The target, an archease domain-containing protein from Planctomycetales bacterium 4484_123: MAKHWEMFDHTADAGLAGRGESLCELFEAMAEGLARFICPSPPAEPRETRRVDVEAEDIEALMVEFLSAVLAVIQAEHMVVGPVRVEEASPRAVRARLLAERYDPRRHELAAEVKAITWHKLQVTCENDTWTARVILDI

The starting design, an 80-residue minibinder: DEELIRELTKAVRKFFPNFTYSEARNMAYQARHVVRKYGIKSDEEAVRILSRHMKKLSKAYPERFKELAKLLAALIRRHQ

A model of the two together, with the target as the first chain:
């Protein structure tokens, strides 16, 4: 199945789910989903690149740290992220490029703010060659 | 389940009172996940494995973190 993401309801927080046929596609789907949750309209001409290279002790920690790094690019560096290209991924490391542009309130409307990527009900699994993940976002 | 998370959150805030409730609760979820995933059965394992998952805090406050790690693991083991 092709990469995919979706939001789901979780009490006062928000849930993000994604899937892919590879770890690279899974991380791309999750990062793109986070970016679209915060800013529903993708950037028209993303001319900047931000690199996110993360290592962690296991795949659950890797997912949290990767999405937290993407979040920092969006909210701390004030970027609107478009396509995410994961160049390498393993259960303990991910290397990605975020195609992005600077936030401009005349061109971009933010729909949400995320306080943190949480460990609550965190899942990263692979079944029948399909990777899936679910995370709860603290909003 | 929610009772355990409340106990773990309280323990985190006792050792690190400047943590917000949300930060402490997220650390509680992380600790539960790690302790259960790795089958932590001893204080030594708790300190070693939780320190690797929480490197910044462990490095900044090594003695305080060691005591918290042991308490979190003990509470989690007691709860199932």
């Amino acid at each position: 199945m092709a990469k995919h993401w979706e939001m789901f309801d979780h009490t006062a927080d928000a849930g993000l789910a994604g899937r892919g046929e590879s770890l690279c596609e899974l991380f791309e789907a999750m990062a793109e989903g986070l970016a679209r949750f915060i800013c529903p309209s993708p950037p028209a001409e993303p001319r900047e690149t931000r690199r996110v290279d993360v290592e962690a002790e296991d795949i659950e920690a890797l997912m949290v740290e990767f999405l937290s790094a993407v979040l920092a690019v969006i909210q701390a560096e004030h970027m609107v992220v478009g396509p995410v290209r994961v160049e390498e991924a393993s259960p303990r490391a991910v290397r990605a490029r975020l195609l992005a542009e600077r936030y401009d309130p005349r061109r971009h409307e933010l729909a949400a703010e995320v306080k943190a990527i949480t460990w609550h009900k965190l899942q990263v699994t692979c079944e029948n060659d399909t990777w899936t993940a679910r995370v709860i976002l603290d909003i | 389940d929610e009772e355990l998370i409340r106990e773990l959150t309280k323990a985190v805030r006792k050792f690190f009172p400047n943590f917000t409730y949300s930060e402490a609760r997220n650390m509680a979820y992380q600790a539960r996940h790690v302790v259960r995933k790795y089958g932590i059965k001893s204080d030594e394992e708790a300190v070693r494995i939780l320190s690797r998952h929480m490197k910044k805090l462990s490095k900044a406050y090594p003695e305080r973190f060691k005591e918290l790690a042991k308490l979190l693991a003990a509470l989690i083991r007691r709860h199932q």

The target's site has two parts: an acidic patch of Glu57, Asp58 and Glu60, and a stretch from Ile117 to His120 that presents backbone groups and the ring of Trp119. Every structure here is computed, and each effect on binding comes from a calculation rather than an experiment. All mutations are in the binder, and each mutant is built on and compared with the baseline, the best design so far.

Problem: Suppose we introduce Ser22Lys + Asn26Tyr + Tyr38Lys + His53Tyr. What happens to binding?

Solution: Predicted binding decreases sharply. In the baseline, binder Asn26 hydrogen-bonds to the backbone of target Ile117 and Trp119, and binder Tyr38 to target Asp58. Replacing them may break those bonds, but the mutant cannot be placed reliably, so its contacts are unknown.

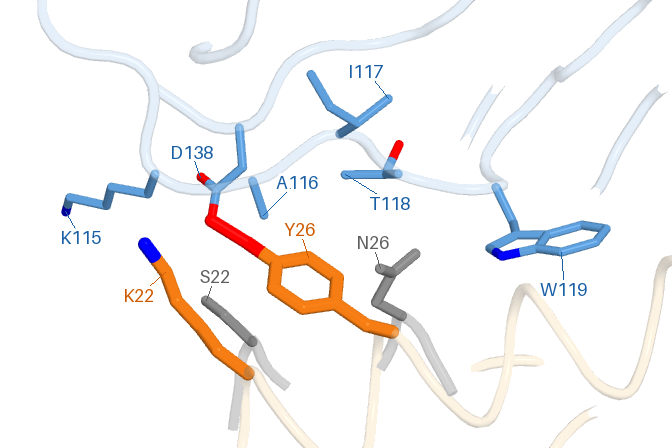
Asn26Tyr and Ser22Lys near target Lys115 to Trp119 and Asp138, with old side chains gray, new ones orange and target residues blue. Throughout, dashed lines are the polar contacts of just the one model drawn; only those that persist from model to model count as bonds in the text.

Problem: Sort Tyr29Gln into one of three bins: stronger binder, weaker binder, or no change.

Solution: A much weaker binder, by prediction. At this helix 2 position, both side chains touch target Trp119 and His120 and hydrogen-bond to the latter. The contacts alone don't explain the drop, though a broad ring plausibly covers these aromatic partners better.

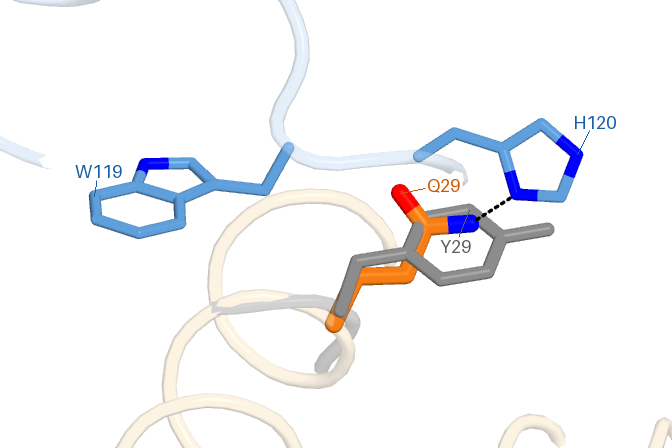
Tyr29Gln beside target Trp119 and His120.

Problem: Good or bad for binding: Arg52Leu?

Solution: Neither, as modelled. Leucine in helix 3 still rests against target Glu57, giving up arginine's salt bridge to it but also removing a positive charge near target Arg92. The two effects may cancel. The baseline keeps arginine.

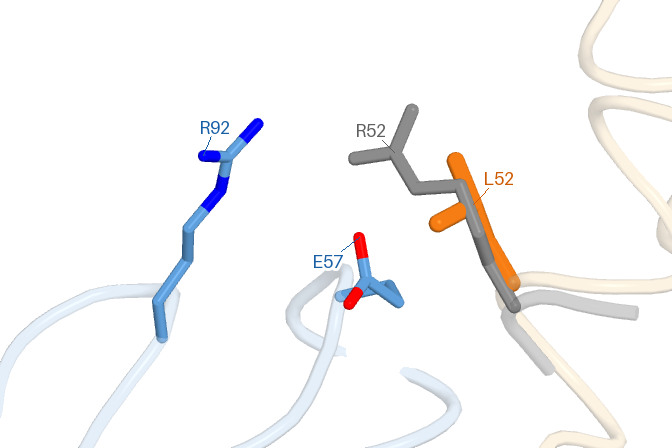
Arg52Leu with target Glu57 and Arg92.

Problem: How does Asn26Met + Gln30Leu + Lys37His + Tyr38Lys fare compared with the baseline?

Solution: It is predicted to fare far worse, with no dependable placement. Methionine cannot reproduce binder Asn26's bonds to the target backbone, and a mostly neutral histidine is a poor substitute in binder Lys37's salt bridges to target Asp58 and Glu60. Either could contribute.

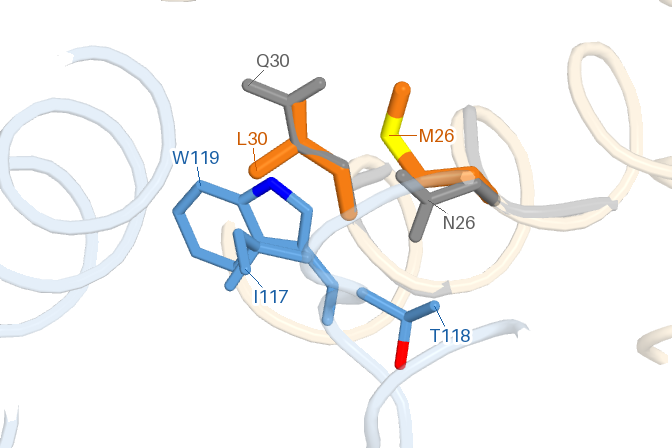
Asn26Met and Gln30Leu laid onto the baseline's pose, near target Ile117, Thr118 and Trp119.

Problem: What does His53Phe do to affinity for the target?

Solution: It raises predicted affinity. Histidine in helix 3 touches only target Glu57, whereas phenylalanine also reaches Asp58 and Ala61. The larger, nonpolar ring probably suits alanine's methyl group and the carbon portions of the acidic residues. This mutant becomes the baseline.

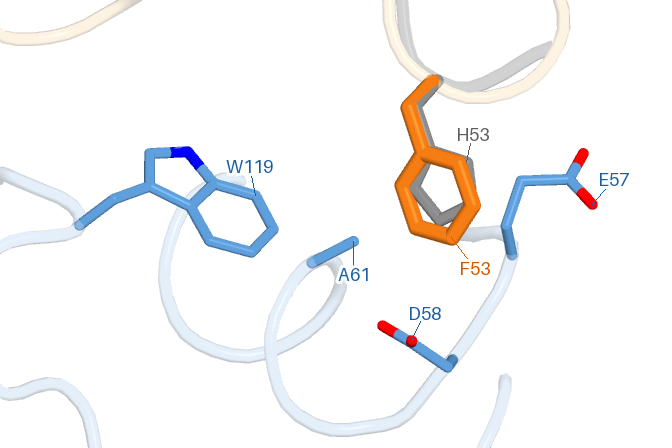
His53Phe with target Glu57, Asp58, Ala61 and Trp119.

Problem: Your verdict on Asn26Ile + His33Lys + Arg52Lys + Lys55Tyr: a help, a hindrance, or neither?

Solution: A large predicted hindrance, leaving the binder's position uncertain. The mutations remove the amide that bonds to the target backbone, the ring lying against target Glu60 and Trp119, and a charge paired with target Glu57. Their effects cannot be separated.

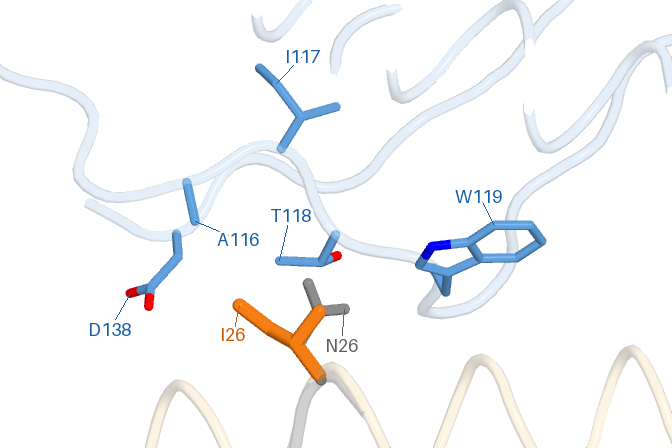
Asn26Ile superimposed on the baseline's pose, near target Ala116 to Trp119 and Asp138.

Problem: We introduce Gln30Val. What happens to binding?

Solution: Computed binding falls steeply. Valine in helix 2 still touches target Trp119, and binder His33 gains a hydrogen bond to target Asp58, but binder Asn26 loses its bond to target Ile117. Perhaps the short, branched side chain shifts how the helix sits.

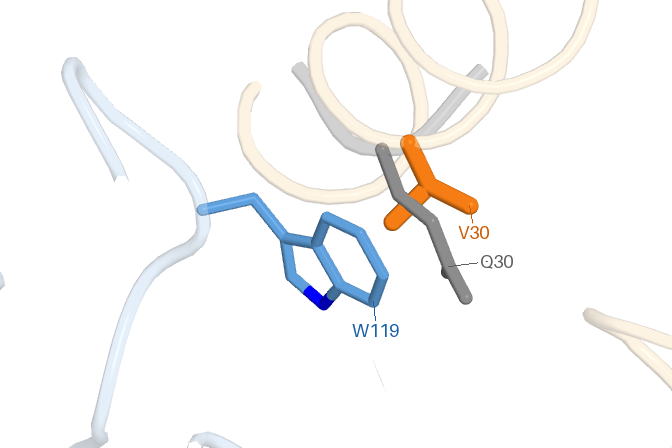
Gln30Val beside target Trp119.

Problem: Where does Ile76Val belong: stronger, weaker, or no change?

Solution: Essentially no predicted change, so it is not kept. Neither side chain, in helix 5, makes lasting contact with the target. Binder Tyr29 does lose its hydrogen bond to target His120, suggesting that this bond matters little.

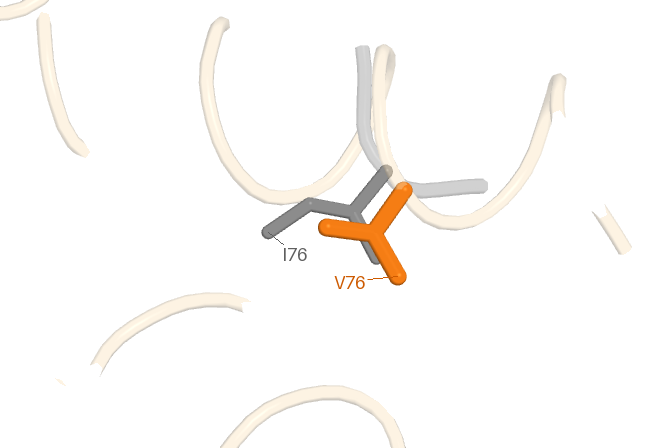
Ile76Val, with no target residue close enough to draw.

Problem: Is Glu2His + Tyr29Ser + His33Trp + Tyr38Asn good or bad for binding?

Solution: Very bad, by prediction, and no trustworthy complex emerges. Binder position 2 has no steady target contact, so suspicion falls on helix 2, which loses tyrosines facing target Trp119, His120 and Asp58 while gaining bulk beside target Glu60.

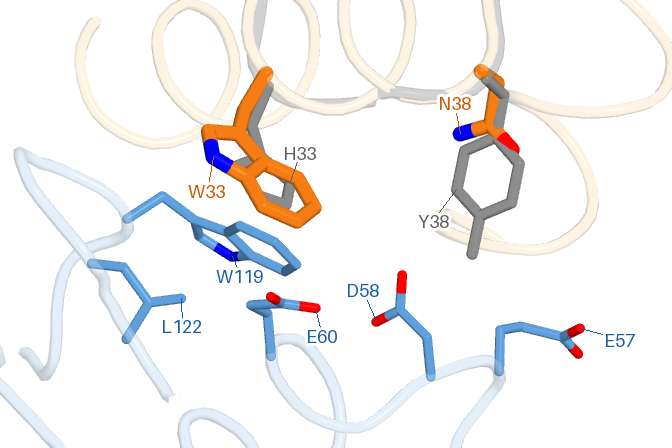
His33Trp and Tyr38Asn laid onto the baseline's pose, near target Asp58, Glu60 and Trp119.

Problem: How does Asn26Ser + Tyr29Thr + Gln30Val + Phe53Asn compare with the baseline?

Solution: It fares much worse in the calculation, and its placement is doubtful. Smaller side chains probably leave gaps at both parts of the site, and Gln30Val is already costly alone.

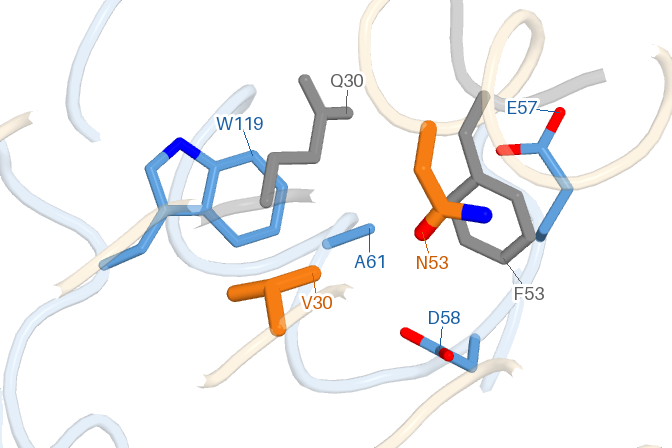
Phe53Asn and Gln30Val with target Glu57, Asp58, Ala61 and Trp119.

Problem: What does Glu2Phe + Tyr29Asp + Lys37Met + Arg52Gln do to affinity?

Solution: It greatly reduces expected affinity, with no clear binding arrangement. The binder loses a ring against target Trp119 and charges paired with target Glu57, Asp58 and Glu60. The added aspartate may also be unwelcome near an acidic surface.

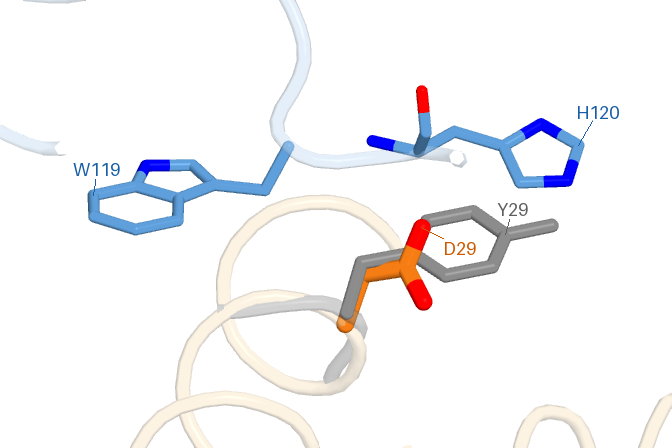
Tyr29Asp superimposed on the baseline's pose, beside target Trp119 and His120.

Problem: Is Lys10Glu a help, a hindrance, or neither?

Solution: Neither, really, as computed. This helix 1 position has no persistent target contact with either charge, which probably explains the indifference. The baseline stands.

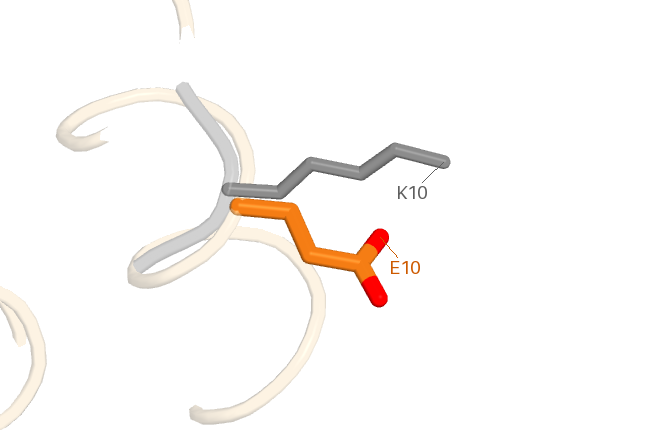
Lys10Glu, with no target residue in drawing range.

Problem: Suppose we make Phe15Tyr. What happens to binding?

Solution: Predicted binding stays about put. The added hydroxyl is also in helix 1, and neither ring steadily engages the target. Phenylalanine stays.

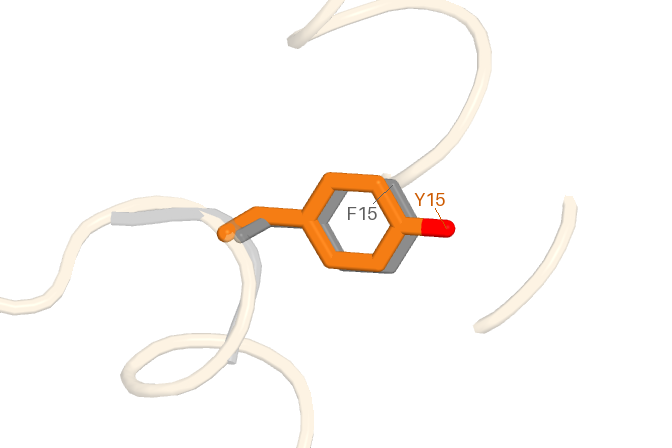
Phe15Tyr, with no target residue near enough to show.

Problem: Which bin takes Asp1Glu + Gln30Lys + Arg32Ala + Val34Ile: stronger, weaker, or no change?

Solution: A stronger binder, by prediction. Binder Lys30 lies against target Trp119 as glutamine does, and Ile34 now grazes that residue, while binder positions 1 and 32 have no steady contact before or after. Lysine's long chain and isoleucine's extra carbon may suit the tryptophan, but no single mutation can take the credit. All four enter the baseline.

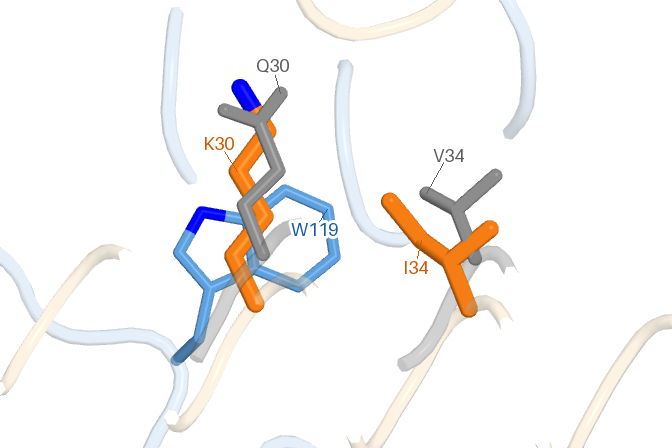
Gln30Lys and Val34Ile beside target Trp119.

Problem: Good or bad for binding: Ser22Tyr + Tyr29Gln + Lys30Arg + His33Tyr?

Solution: Very bad, as modelled, and the new contacts cannot be trusted. Binder Ser22 only brushes target Asp138, while the other three positions all meet target Trp119. Tyr29Gln, damaging alone, could explain much of the loss.

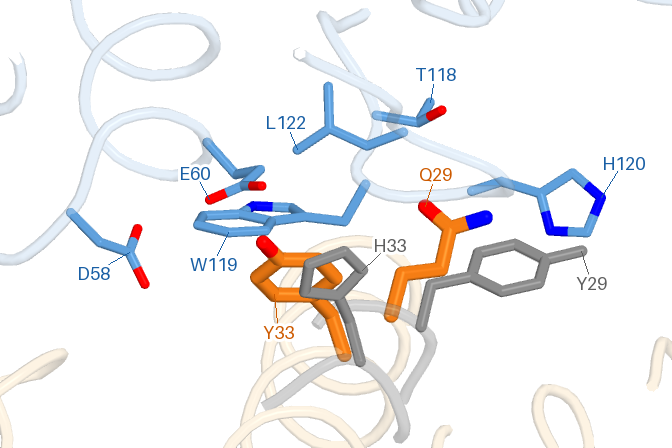
His33Tyr and Tyr29Gln with target Asp58, Glu60, Trp119 and His120.

Problem: What does Asn26His do to affinity?

Solution: It reduces predicted affinity severely. Histidine keeps the contact with target Thr118 but loses the hydrogen bonds to the backbone of target Ile117 and Trp119. Polarity alone seems insufficient: asparagine's compact amide can donate and accept with a geometry the ring apparently cannot match.

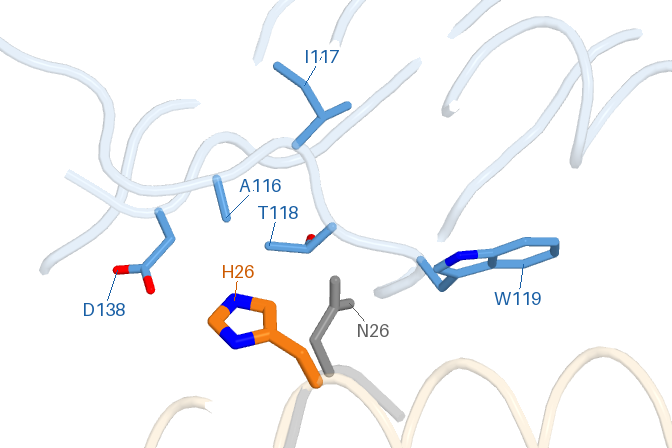
Asn26His with target Ile117, Thr118 and Trp119.

Problem: Your verdict on Asn26His + Arg52Phe + Phe53Tyr + Lys55Phe: help, hindrance, or neither?

Solution: A major predicted hindrance, with the binder's placement unresolved. Asn26His may suffice to explain it, and the mutant also removes the binder's salt-bridge partners for target Glu57. Phe53Tyr cannot be judged separately.

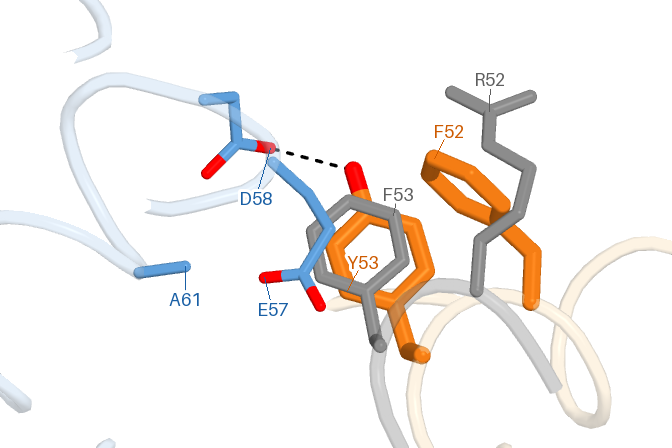
Phe53Tyr and Arg52Phe with target Glu57, Asp58 and Ala61.

The best design carries Asp1Glu + Gln30Lys + Arg32Ala + Val34Ile + His53Phe and is predicted to bind far better than the start, with a confidently modelled interface.

Its sequence: EEELIRELTKAVRKFFPNFTYSEARNMAYKAAHIVRKYGIKSDEEAVRILSRFMKKLSKAYPERFKELAKLLAALIRRHQ

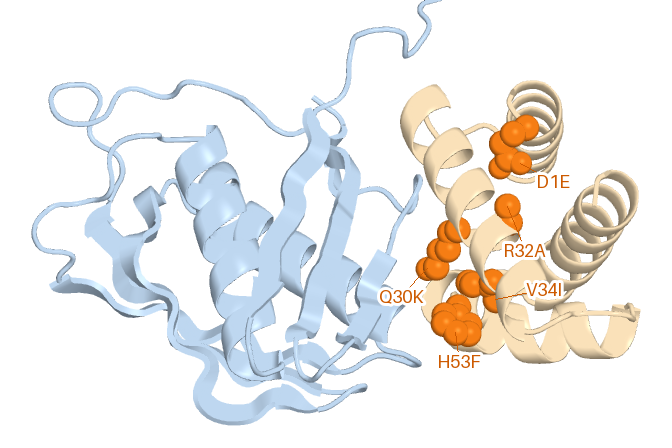
The final complex, with the target pale blue, the binder pale orange and side chains that differ from the start as orange spheres.

What, then, does this target want? Along binder helix 2, the predictions favor asparagine at 26 to bond with the target backbone, and tyrosine at 29 against target Trp119 and His120, apparently more for its ring than its hydroxyl. They favor a long side chain at binder position 30, glutamine or lysine, with binder His33 also lining target Trp119.

At the acidic patch, they favor phenylalanine over histidine at binder position 53. The best design also keeps Lys37, Arg52 and Lys55 for salt bridges and Tyr38 for a hydrogen bond, though of these only Arg52 is tested alone, and it tolerates leucine. The predictions argue against replacing the binder's amide at 26, removing its ring at 29, or putting valine at 30, and they show little to gain from the single mutations tried away from the interface.